Side-chain replacements in an antibody Fv modelled against RecX

The target is the regulatory protein RecX from Gammaproteobacteria: MGMASDAEVRETAIRLLARREHSRRELAFKLDGRGFDREQVDPILDDLESRGLLSDVRFAEFFVRSRVSNGCGPLRIRAELRERGVEDGVIAGQLAEVDADWCELAAQVRRKRFGEPIPGEFKQRAKQMRFLQYRGFESEQIRAAVRGDEWD

The starting binder is an antibody Fv: VH: EVQLVESGGGVVQPGRSLRLSCAASGFTFSDSGMHWVRQAPGKGLEWVAVIWVGDNSEYYADSVKGRFTISRDNSKSTLYLQMNNLRAEDTAVYYCAREYKIRIGGKILYYYILGYWGQGTLVTVSS VL: QSVLTQPPSVSAAPGQKVTISCSGSSSNSGIDGLSWYQQLPGTAPKLLIYDNYRRPSGIPDRFSGSKSGTSATLGITGLQTGDEADYYCGTIDFDEMRQVFGGGTKLTVL

Backbone model:
């Protein structure tokens, strides 16, 4: 079969969704990578959305939980969800609904990487703060994690 | 158009000093982490040093620590590498590199991702 | 101390797919990011992939990256003779705040 039928596109999409949630953009990208034509793909994705098999909201919920469990901060999660085509309102809703204490998560991530002792010297504190910035935590969360510092 | 132009390379005897410069343009120099990376002839990449954005913290590879000093002059948009007590194993092409930046809510999330490179300057240390 | 291990060489014919592996110590997590660099003969290195799979603007999508545990893979599809180059993986060692490069992989397009 040289050219894909609508059935082939749909079967592939459903197989991908059966493995995990996808955003619409991520699923479209994977189907494009398999050579399926965009004009053929878009109506099929519309149908899958109308049937509830494809949902950016469920994808975002799954994604946030997974990234939180991997020690990822809210700035990084937001950026990654935007890249996957999730709208800002959905992102904000899911970040608000996940029951995460971001300050405590940042502290846990710091301890796992550098050990229990709070850094006392400036150079060691700067190193740990840079790491937490990379993980996507916000300034208040980072300051709380290095503890005891009342920074200007 | 980010541009990085290294200069100051040349042939020097072991034990001598040399100062490399990297003239930068096309970006706000003071907002960028800057690195030196070297490559000995026929060999792979070896990271040498970094100077951080903000607090200008400096970090060095073990092979150069105590002998090399990275610095920058933000008013001239220029990065420097002072190389003292040069050895034959320091013979390499020296690249200046700038970190790739992505800002989220005004914050930089990515560090040590070397998105922009100069064309290099050759340092040869031989008697 | 982190060490990144790459095969010294790989080869494939034009139009084929090739993969280049990069194996590290357990010091990195899946969100710490790994970069790939291409160095064409006689030129400076060029960033291809950052943060495991992200492409900077201007890098064609036939270059892809993935990571599983401490192992990462650069994939190149639709191989062209112009892809013949050395390829380096890189990551940050957060213990010492140093960049670490793999030893490099020479890709030959036959």
């Amino acid at each position: 079969m040289g050219m894909a039928s609508d059935a082939e596109v749909r079967e592939t999409a459903i197989r991908l969704l059966a493995r995990r949630e996808h955003s619409r953009r991520e699923l479209a990208f994977k189907l494009d990578g398999r050579g399926f034509d965009r004009e053929q793909v878009d109506p099929i994705l519309d149908d899958l959305e109308s049937r509830g098999l494809l949902s950016d909201v469920r994808f975002a919920e799954f994604f946030v939980r997974s990234r939180v469990s991997n020690g990822c901060g809210p700035l990084r999660i937001r950026a990654e969800l935007r890249e996957r085509g999730v709208e800002d309102g959905v992102i904000a809703g899911q970040l608000a609904e996940v029951d995460a204490d971001w300050c405590e998560l940042a502290a846990q991530v710091r301890r796992k990487r550098f050990g229990e002792p709070i850094p006392g010297e400036f150079k060691q504190r700067a190193k740990q703060m840079r790491f937490l910035q990379y993980r996507g935590f916000e300034s208040e969360q980072i300051r709380a994690a290095v503890r005891g510092d009342e920074w200007d | 158009e980010v541009q990085l132009v290294e200069s100051g390379g040349g042939v020097v005897q072991p034990g001598r000093s040399l100062r490399l410069s990297c003239a930068a343009s096309g970006f706000t120099f003071s907002d960028s982490g800057m690195h030196w990376v070297r490559q000995a002839p026929g060999k792979g990449l070896e990271w040498v040093a970094v100077i951080w954005v903000g607090d200008n913290s400096e970090y060095y590879a073990d092979s150069v620590k105590g002998r090399f000093t990275i610095s920058r002059d933000n008013s001239k948009s220029t990065l420097y590498l002072q190389m003292n007590n040069l050895r034959a194993e320091d013979t390499a092409v020296y690249y200046c590199a700038r970190e790739y930046k992505i800002r989220i809510g005004g914050k930089i999330l990515y560090y040590y991702i070397l998105g922009y490179w100069g064309q290099g300057t050759l340092v040869t240390v031989s008697s | 101390q982190s060490v990144l291990t790459q095969p010294p060489s790989v080869s494939a014919a034009p139009g084929q797919k090739v993969t280049i592996s990069c194996s590290g110590s357990s010091s990195n997590s899946g969100i710490d990011g790994l970069s790939w660099y291409q160095q064409l003969p006689g030129t400076a290195p060029k960033l291809l992939i950052y943060d495991n799979y992200r492409r900077p603007s201007g890098i064609p999508d036939r270059f892809s990256g993935s990571k599983s545990g401490t192992s990462a893979t650069l994939g190149i599809t639709g191989l062209q003779t112009g892809d013949e180059a050395d390829y380096y993986c890189g990551t940050i060692d957060f213990d010492e705040m140093r960049q670490v490069f793999g030893g490099g992989t020479k890709l030959t397009v036959l």

The site is largely helical and rich in basic residues. In the starting model, heavy CDR-H3 and light CDR-L2 meet the target between Leu75 and Arg84, while several loops engage the stretch from Lys123 to Arg135. No binder described here has been made or assayed; all structures and binding effects are predictions. Residues marked heavy or light belong to the binder, all others belong to the target, and numbering is sequential along each chain. Each candidate is built on and compared with the incumbent, the best design so far.

The first candidate, heavy Tyr112→Glu with light Ile31→Glu, is predicted to bind more tightly than the starting design. Light Ile31 only grazes Tyr134, whereas the glutamate forms a salt bridge with Arg135. Heavy position 112, previously without a stable partner, now rests against Tyr134. The pose also shifts, pairing heavy Glu99 with Arg130 and releasing heavy Tyr111 from Arg130 and Gln133. Added acids plausibly suit this basic surface, although their contributions cannot be separated. Both replacements enter the incumbent.

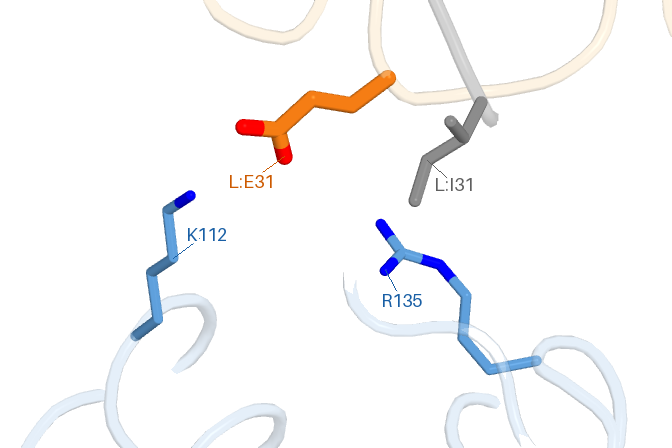
Light Ile31→Glu near Lys112 and Arg135, with the old binder laid onto the new pose, the old side chain gray, the new one orange and target residues blue. Throughout, dashed lines are the polar contacts of just the one model drawn; some don't hold up in repeat predictions, and the text doesn't count them.

If heavy Leu109→Glu and light Asp51→Gln are made together, predicted binding goes down. Heavy Leu109 lies against Leu75 and Arg76; the glutamate keeps Leu75 but makes a hydrogen bond to the Arg76 backbone, with no salt bridge. Light Gln51 relieves a like-charge approach to Glu80 and bonds to the Tyr134 backbone, yet gives up the aspartate's salt bridge with Arg76. Losing that charge pair or the leucine's nonpolar surface could account for the decline.

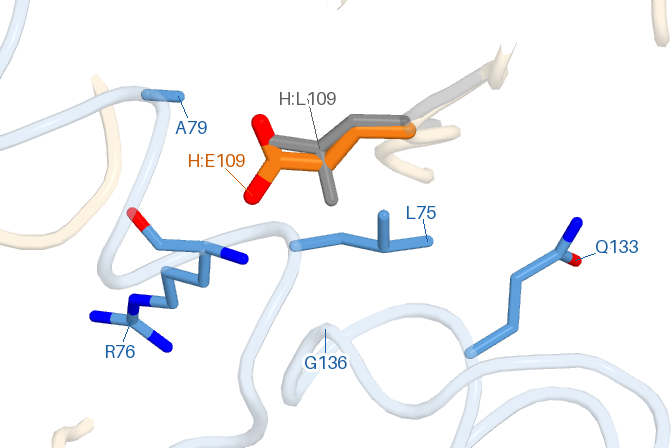
Heavy Leu109→Glu among Leu75, Arg76, Ala79, Gln133 and Gly136.

Introduced alone, heavy Tyr110→Pro is a predicted improvement, and it joins the incumbent. Proline touches Gln133 and Tyr134 just as tyrosine does, and light Gly33 regains a backbone hydrogen bond to Tyr134 that is present in the starting model. Since the residue's own partners are unchanged, the benefit may come from proline restricting the CDR-H3 backbone to a suitable shape.

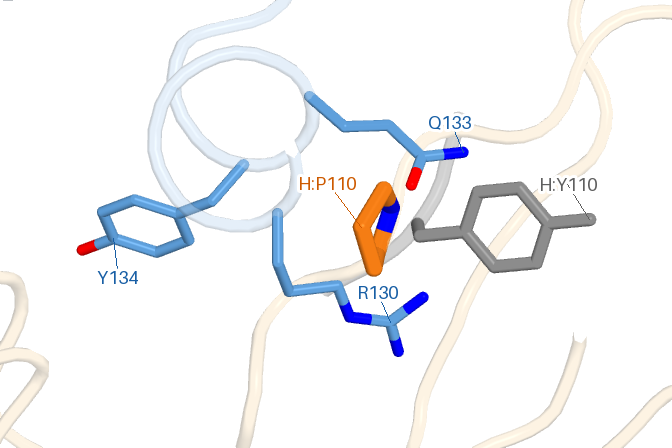
Heavy Tyr110→Pro beside Arg130, Gln133 and Tyr134.

For modelled binding, heavy Glu112→Gly is very harmful. Glycine has no side chain to maintain the contact with Tyr134, and other parts of the loop let go as well: heavy Ile104 leaves Arg78, heavy Lys107 leaves Glu138 and heavy Leu109 leaves Arg76. These scattered losses suggest that a side chain at heavy position 112 helps to seat the whole loop.

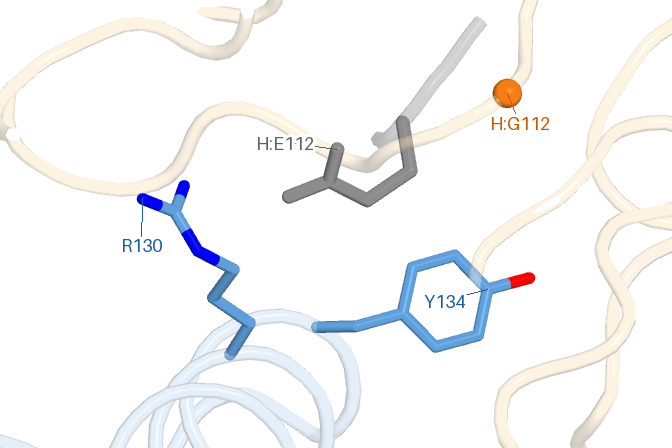
Heavy Glu112→Gly beside Arg130 and Tyr134.

Grafting heavy Tyr59→Asp and light Arg55→Tyr onto the incumbent loosens its predicted grip. The aspartate turns the tyrosine's contacts with Lys123 and Lys127 into salt bridges, and light Tyr55 settles against Phe29, which the arginine only brushes. Both changes look attractive, so the contacts do not explain the result. Exposed salt bridges may simply repay too little of the cost of shedding water.

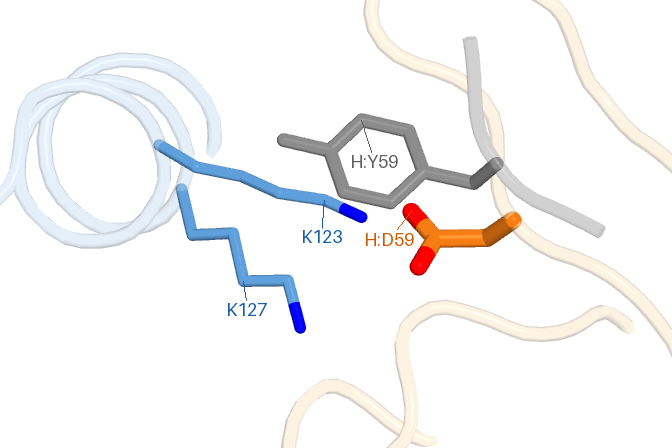
Heavy Tyr59→Asp with Lys123 and Lys127.

A candidate carrying heavy Lys107→Tyr and heavy Ile108→Thr is predicted to bind more loosely than the incumbent. The tyrosine retains the lysine's contact with Leu75 but not its salt bridge with Glu138, and the threonine loses the isoleucine's faint contacts with Leu75 and Gln133. Heavy Ile104 and heavy Glu112 also part from Arg78 and Tyr134, respectively. An aromatic ring may disturb this part of the loop, though the pair alone cannot establish that.

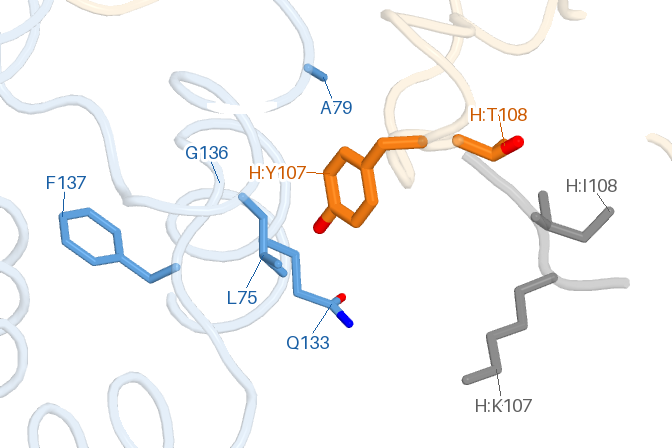
Heavy Lys107→Tyr and heavy Ile108→Thr near Leu75, Ala79, Gln133, Gly136 and Phe137, with the old binder laid onto the new pose.

With heavy Leu109→Val and heavy Pro110→Leu, predicted binding falls sharply. The shorter valine meets Leu75 instead of Arg76, while heavy Leu110 keeps Gln133 but exchanges Tyr134 for Arg130. Both positions remain nonpolar, so shape and the loss of proline's backbone restraint are likelier causes than polarity.

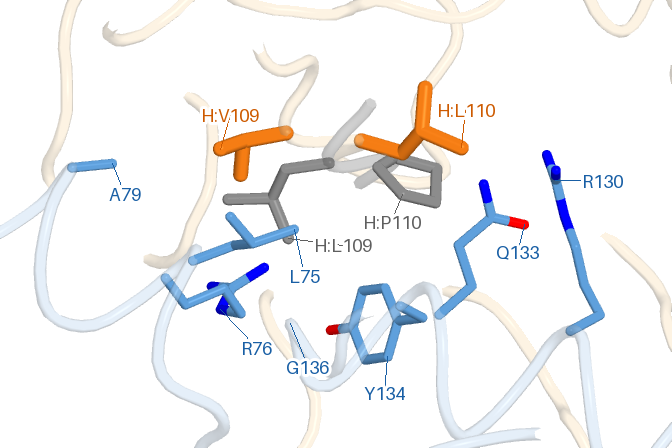
Heavy Leu109→Val and heavy Pro110→Leu among Leu75, Arg76, Ala79, Arg130, Gln133, Tyr134 and Gly136.

The combination of light Gly33→Asp and light Arg54→Tyr is a major predicted setback. In the incumbent, light Gly33 bonds through its backbone to Tyr134, and light Arg54 forms salt bridges with Glu80 and Glu83, despite lying near Arg84. The candidate cannot be placed reliably on the target, so its contacts are unknown. Crowding at the glycine position and loss of the arginine's charge are both plausible causes.

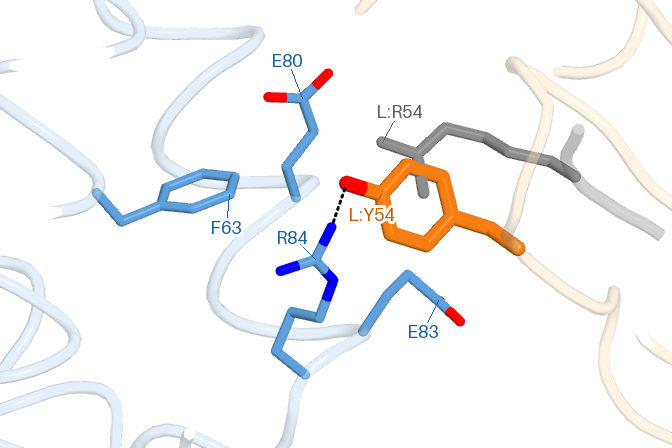
Light Arg54→Tyr with Phe63, Glu80, Glu83 and Arg84.

Making heavy Val53→Phe together with heavy Ile108→Lys is computed to do severe harm to binding. Both positions are marginal before and after: the phenylalanine skims Gln133 as well as the valine's partner Arg130, and the lysine retains only a faint contact with Leu75. Such small differences do not explain so large an effect.

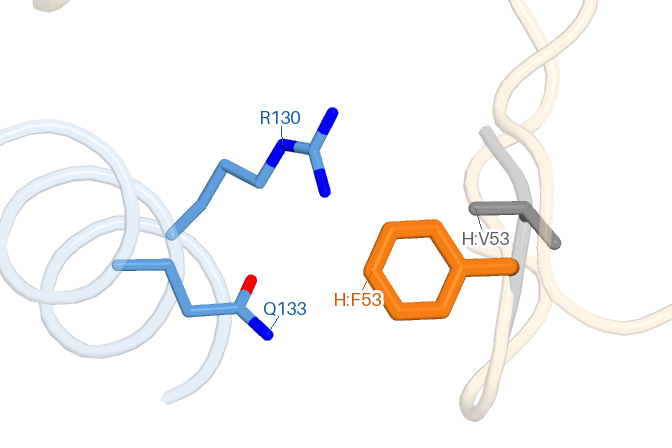
Heavy Val53→Phe near Arg130 and Gln133.

Adding heavy Lys107→Gly and heavy Glu112→Tyr strengthens the predicted grip, and both are carried forward. The glycine barely reaches Leu75 and abandons the salt bridge with Glu138, which therefore appears dispensable. Where heavy Glu112 touches only Tyr134, the tyrosine lies against both Arg130 and Tyr134 and hydrogen-bonds to the Arg130 backbone. This is the residue that has no stable contact in the starting design, so its usefulness seems to depend on the pose and loop around it. The gain belongs to the pair.

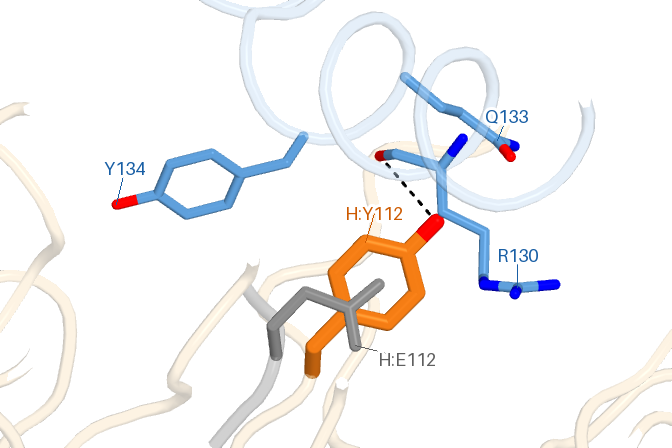
Heavy Glu112→Tyr beside Arg130, Gln133 and Tyr134.

The candidate with heavy Asp55→Gln and heavy Leu109→Trp is expected to be much looser than the incumbent. The glutamine forfeits the aspartate's salt bridge with Arg130 and most of its contact with Phe122. The tryptophan extends beyond Arg76 to Ala79, Tyr134 and Gly136, and bonds to the Tyr134 backbone. That wider footprint does not rescue the candidate; the lost charge pair may outweigh it, or the ring may be too bulky.

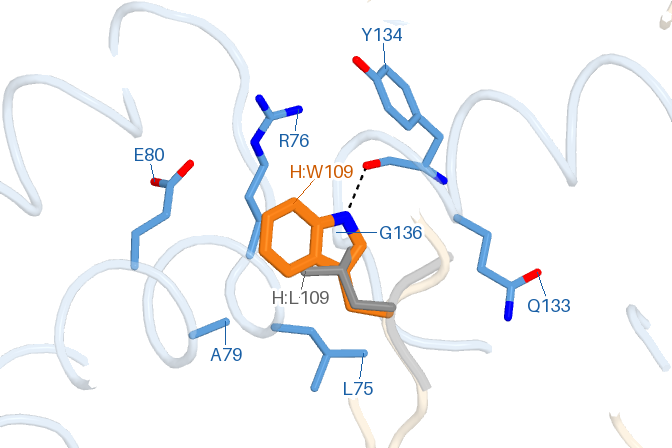
Heavy Leu109→Trp among Leu75, Arg76, Ala79, Glu80, Gln133, Tyr134 and Gly136.

When heavy Trp52→Tyr accompanies heavy Tyr112→Gly, modelled binding decreases. Heavy Tyr52 lies against Arg130 as the tryptophan does. Heavy Gly112, however, loses Arg130 and scarcely meets Tyr134. Other binder residues move in on Tyr134, but light Gly33 loses its hydrogen bond there. The earlier result with glycine at heavy position 112 makes it the likelier cause.

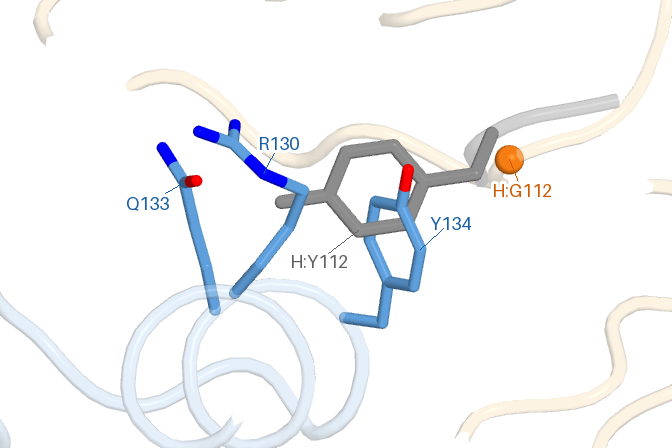
Heavy Tyr112→Gly beside Arg130, Gln133 and Tyr134.

Introduced together, heavy Ile108→Thr and heavy Ile113→Thr are predicted to be neutral, and the incumbent stands. Heavy position 108 goes from grazing Leu75 and Gln133 to grazing only Leu75, and heavy position 113 has no lasting contact in either form. Small polar side chains are presumably tolerated because little is buried against the target here.

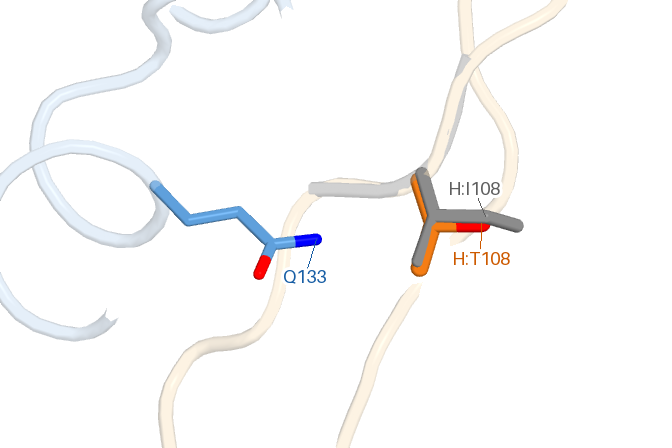
Heavy Ile108→Thr near Gln133.

For predicted binding, heavy Ile108→Thr with light Ser29→Met is inconsequential. The threonine keeps the isoleucine's faint contacts, and light position 29 engages the target with neither side chain. Light Tyr53 loses its hydrogen bond to Arg84 without evident cost. The repeated tolerance of threonine points to heavy Lys107→Tyr as the liability in that earlier pair, although the incumbent has since changed.

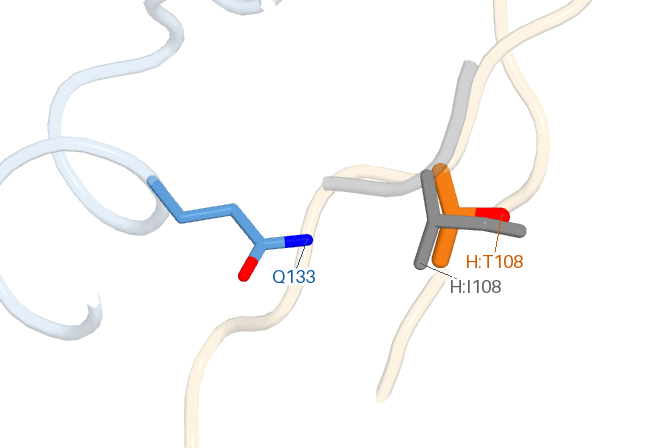
Heavy Ile108→Thr beside Gln133.

Grafting on heavy Gly107→Ser and light Tyr53→Val leaves the modelled grip about the same, and neither is adopted. Serine makes fuller contact with Leu75 than glycine, while valine gives up the tyrosine's hydrogen bond to Arg84, and heavy Ile104 leaves Arg82. The effects could cancel, but the preceding candidate also suggests that the Arg84 bond contributes little.

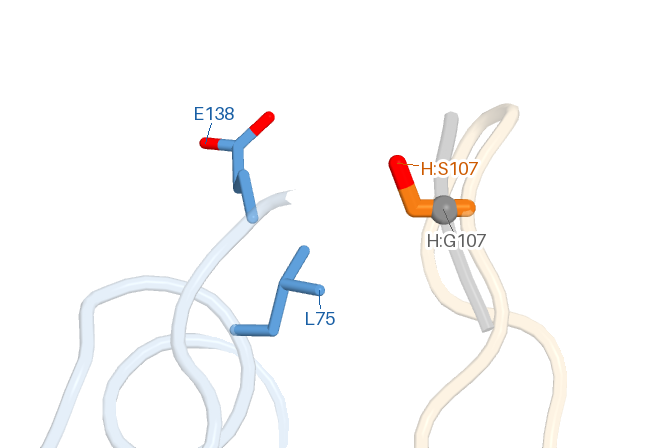
Heavy Gly107→Ser with Leu75 and Glu138.

On its own, heavy Trp52→Tyr is predicted to be indistinguishable from the incumbent, which is retained. Either ring lies against Arg130, as aromatic faces often do with arginine, and heavy Ser57 gains a hydrogen bond to the same residue. This neutral result supports assigning the earlier loss to heavy Tyr112→Gly.

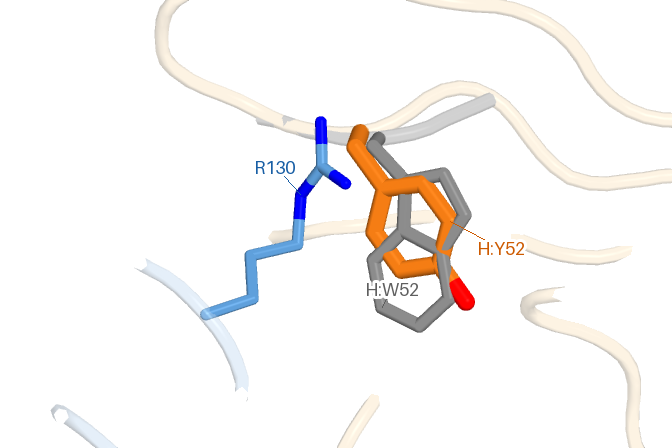
Heavy Trp52→Tyr against Arg130.

The best design overall is thus the incumbent established by heavy Lys107→Gly and heavy Glu112→Tyr: VH: EVQLVESGGGVVQPGRSLRLSCAASGFTFSDSGMHWVRQAPGKGLEWVAVIWVGDNSEYYADSVKGRFTISRDNSKSTLYLQMNNLRAEDTAVYYCAREYKIRIGGGILPYYILGYWGQGTLVTVSS VL: QSVLTQPPSVSAAPGQKVTISCSGSSSNSGEDGLSWYQQLPGTAPKLLIYDNYRRPSGIPDRFSGSKSGTSATLGITGLQTGDEADYYCGTIDFDEMRQVFGGGTKLTVL

It differs from the start by heavy Lys107→Gly, heavy Tyr110→Pro and light Ile31→Glu, heavy Tyr112 having been restored. It is predicted to bind far better than the starting design, and its interface is modelled with confidence.

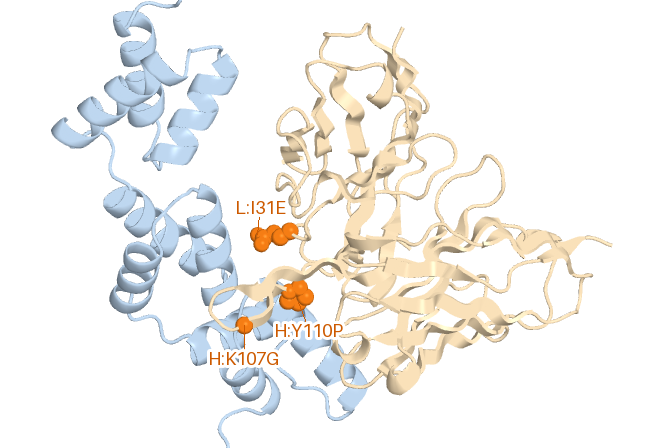
The final complex, with the target pale blue, the binder pale orange and the side chains that differ from the start as orange spheres.

The predictions favor a binder that closely surrounds Arg130, Gln133 and Tyr134. The best-isolated preferences are proline at heavy position 110 and a substantial side chain at heavy position 112, with tyrosine there in the best design. Heavy position 52 accepts tryptophan or tyrosine, and light Phe94 covers Phe131 and Tyr134. On the neighboring helix, the models favor nonpolar heavy Ile104 and heavy Leu109, with a small residue at heavy position 107. Around this core they retain complementary charges: light Glu31 with Arg135, light Asp51 with Arg76, light Asp95 with Arg113, heavy Asp55 with Arg130, and light Arg54 with Glu80 and Glu83.

The clearest thing to avoid is glycine at heavy position 112. Replacing heavy Leu109, heavy Asp55, heavy Tyr59, light Gly33, light Asp51 or light Arg54 is also disfavored, though only on the evidence of paired changes. Heavy positions 108 and 113 tolerate threonine, and light positions 29 and 53 appear permissive. Extra salt bridges or a larger footprint do not in themselves bring tighter predicted binding; the models appear to reward a well-seated CDR-H3 with its surrounding charge pairs intact.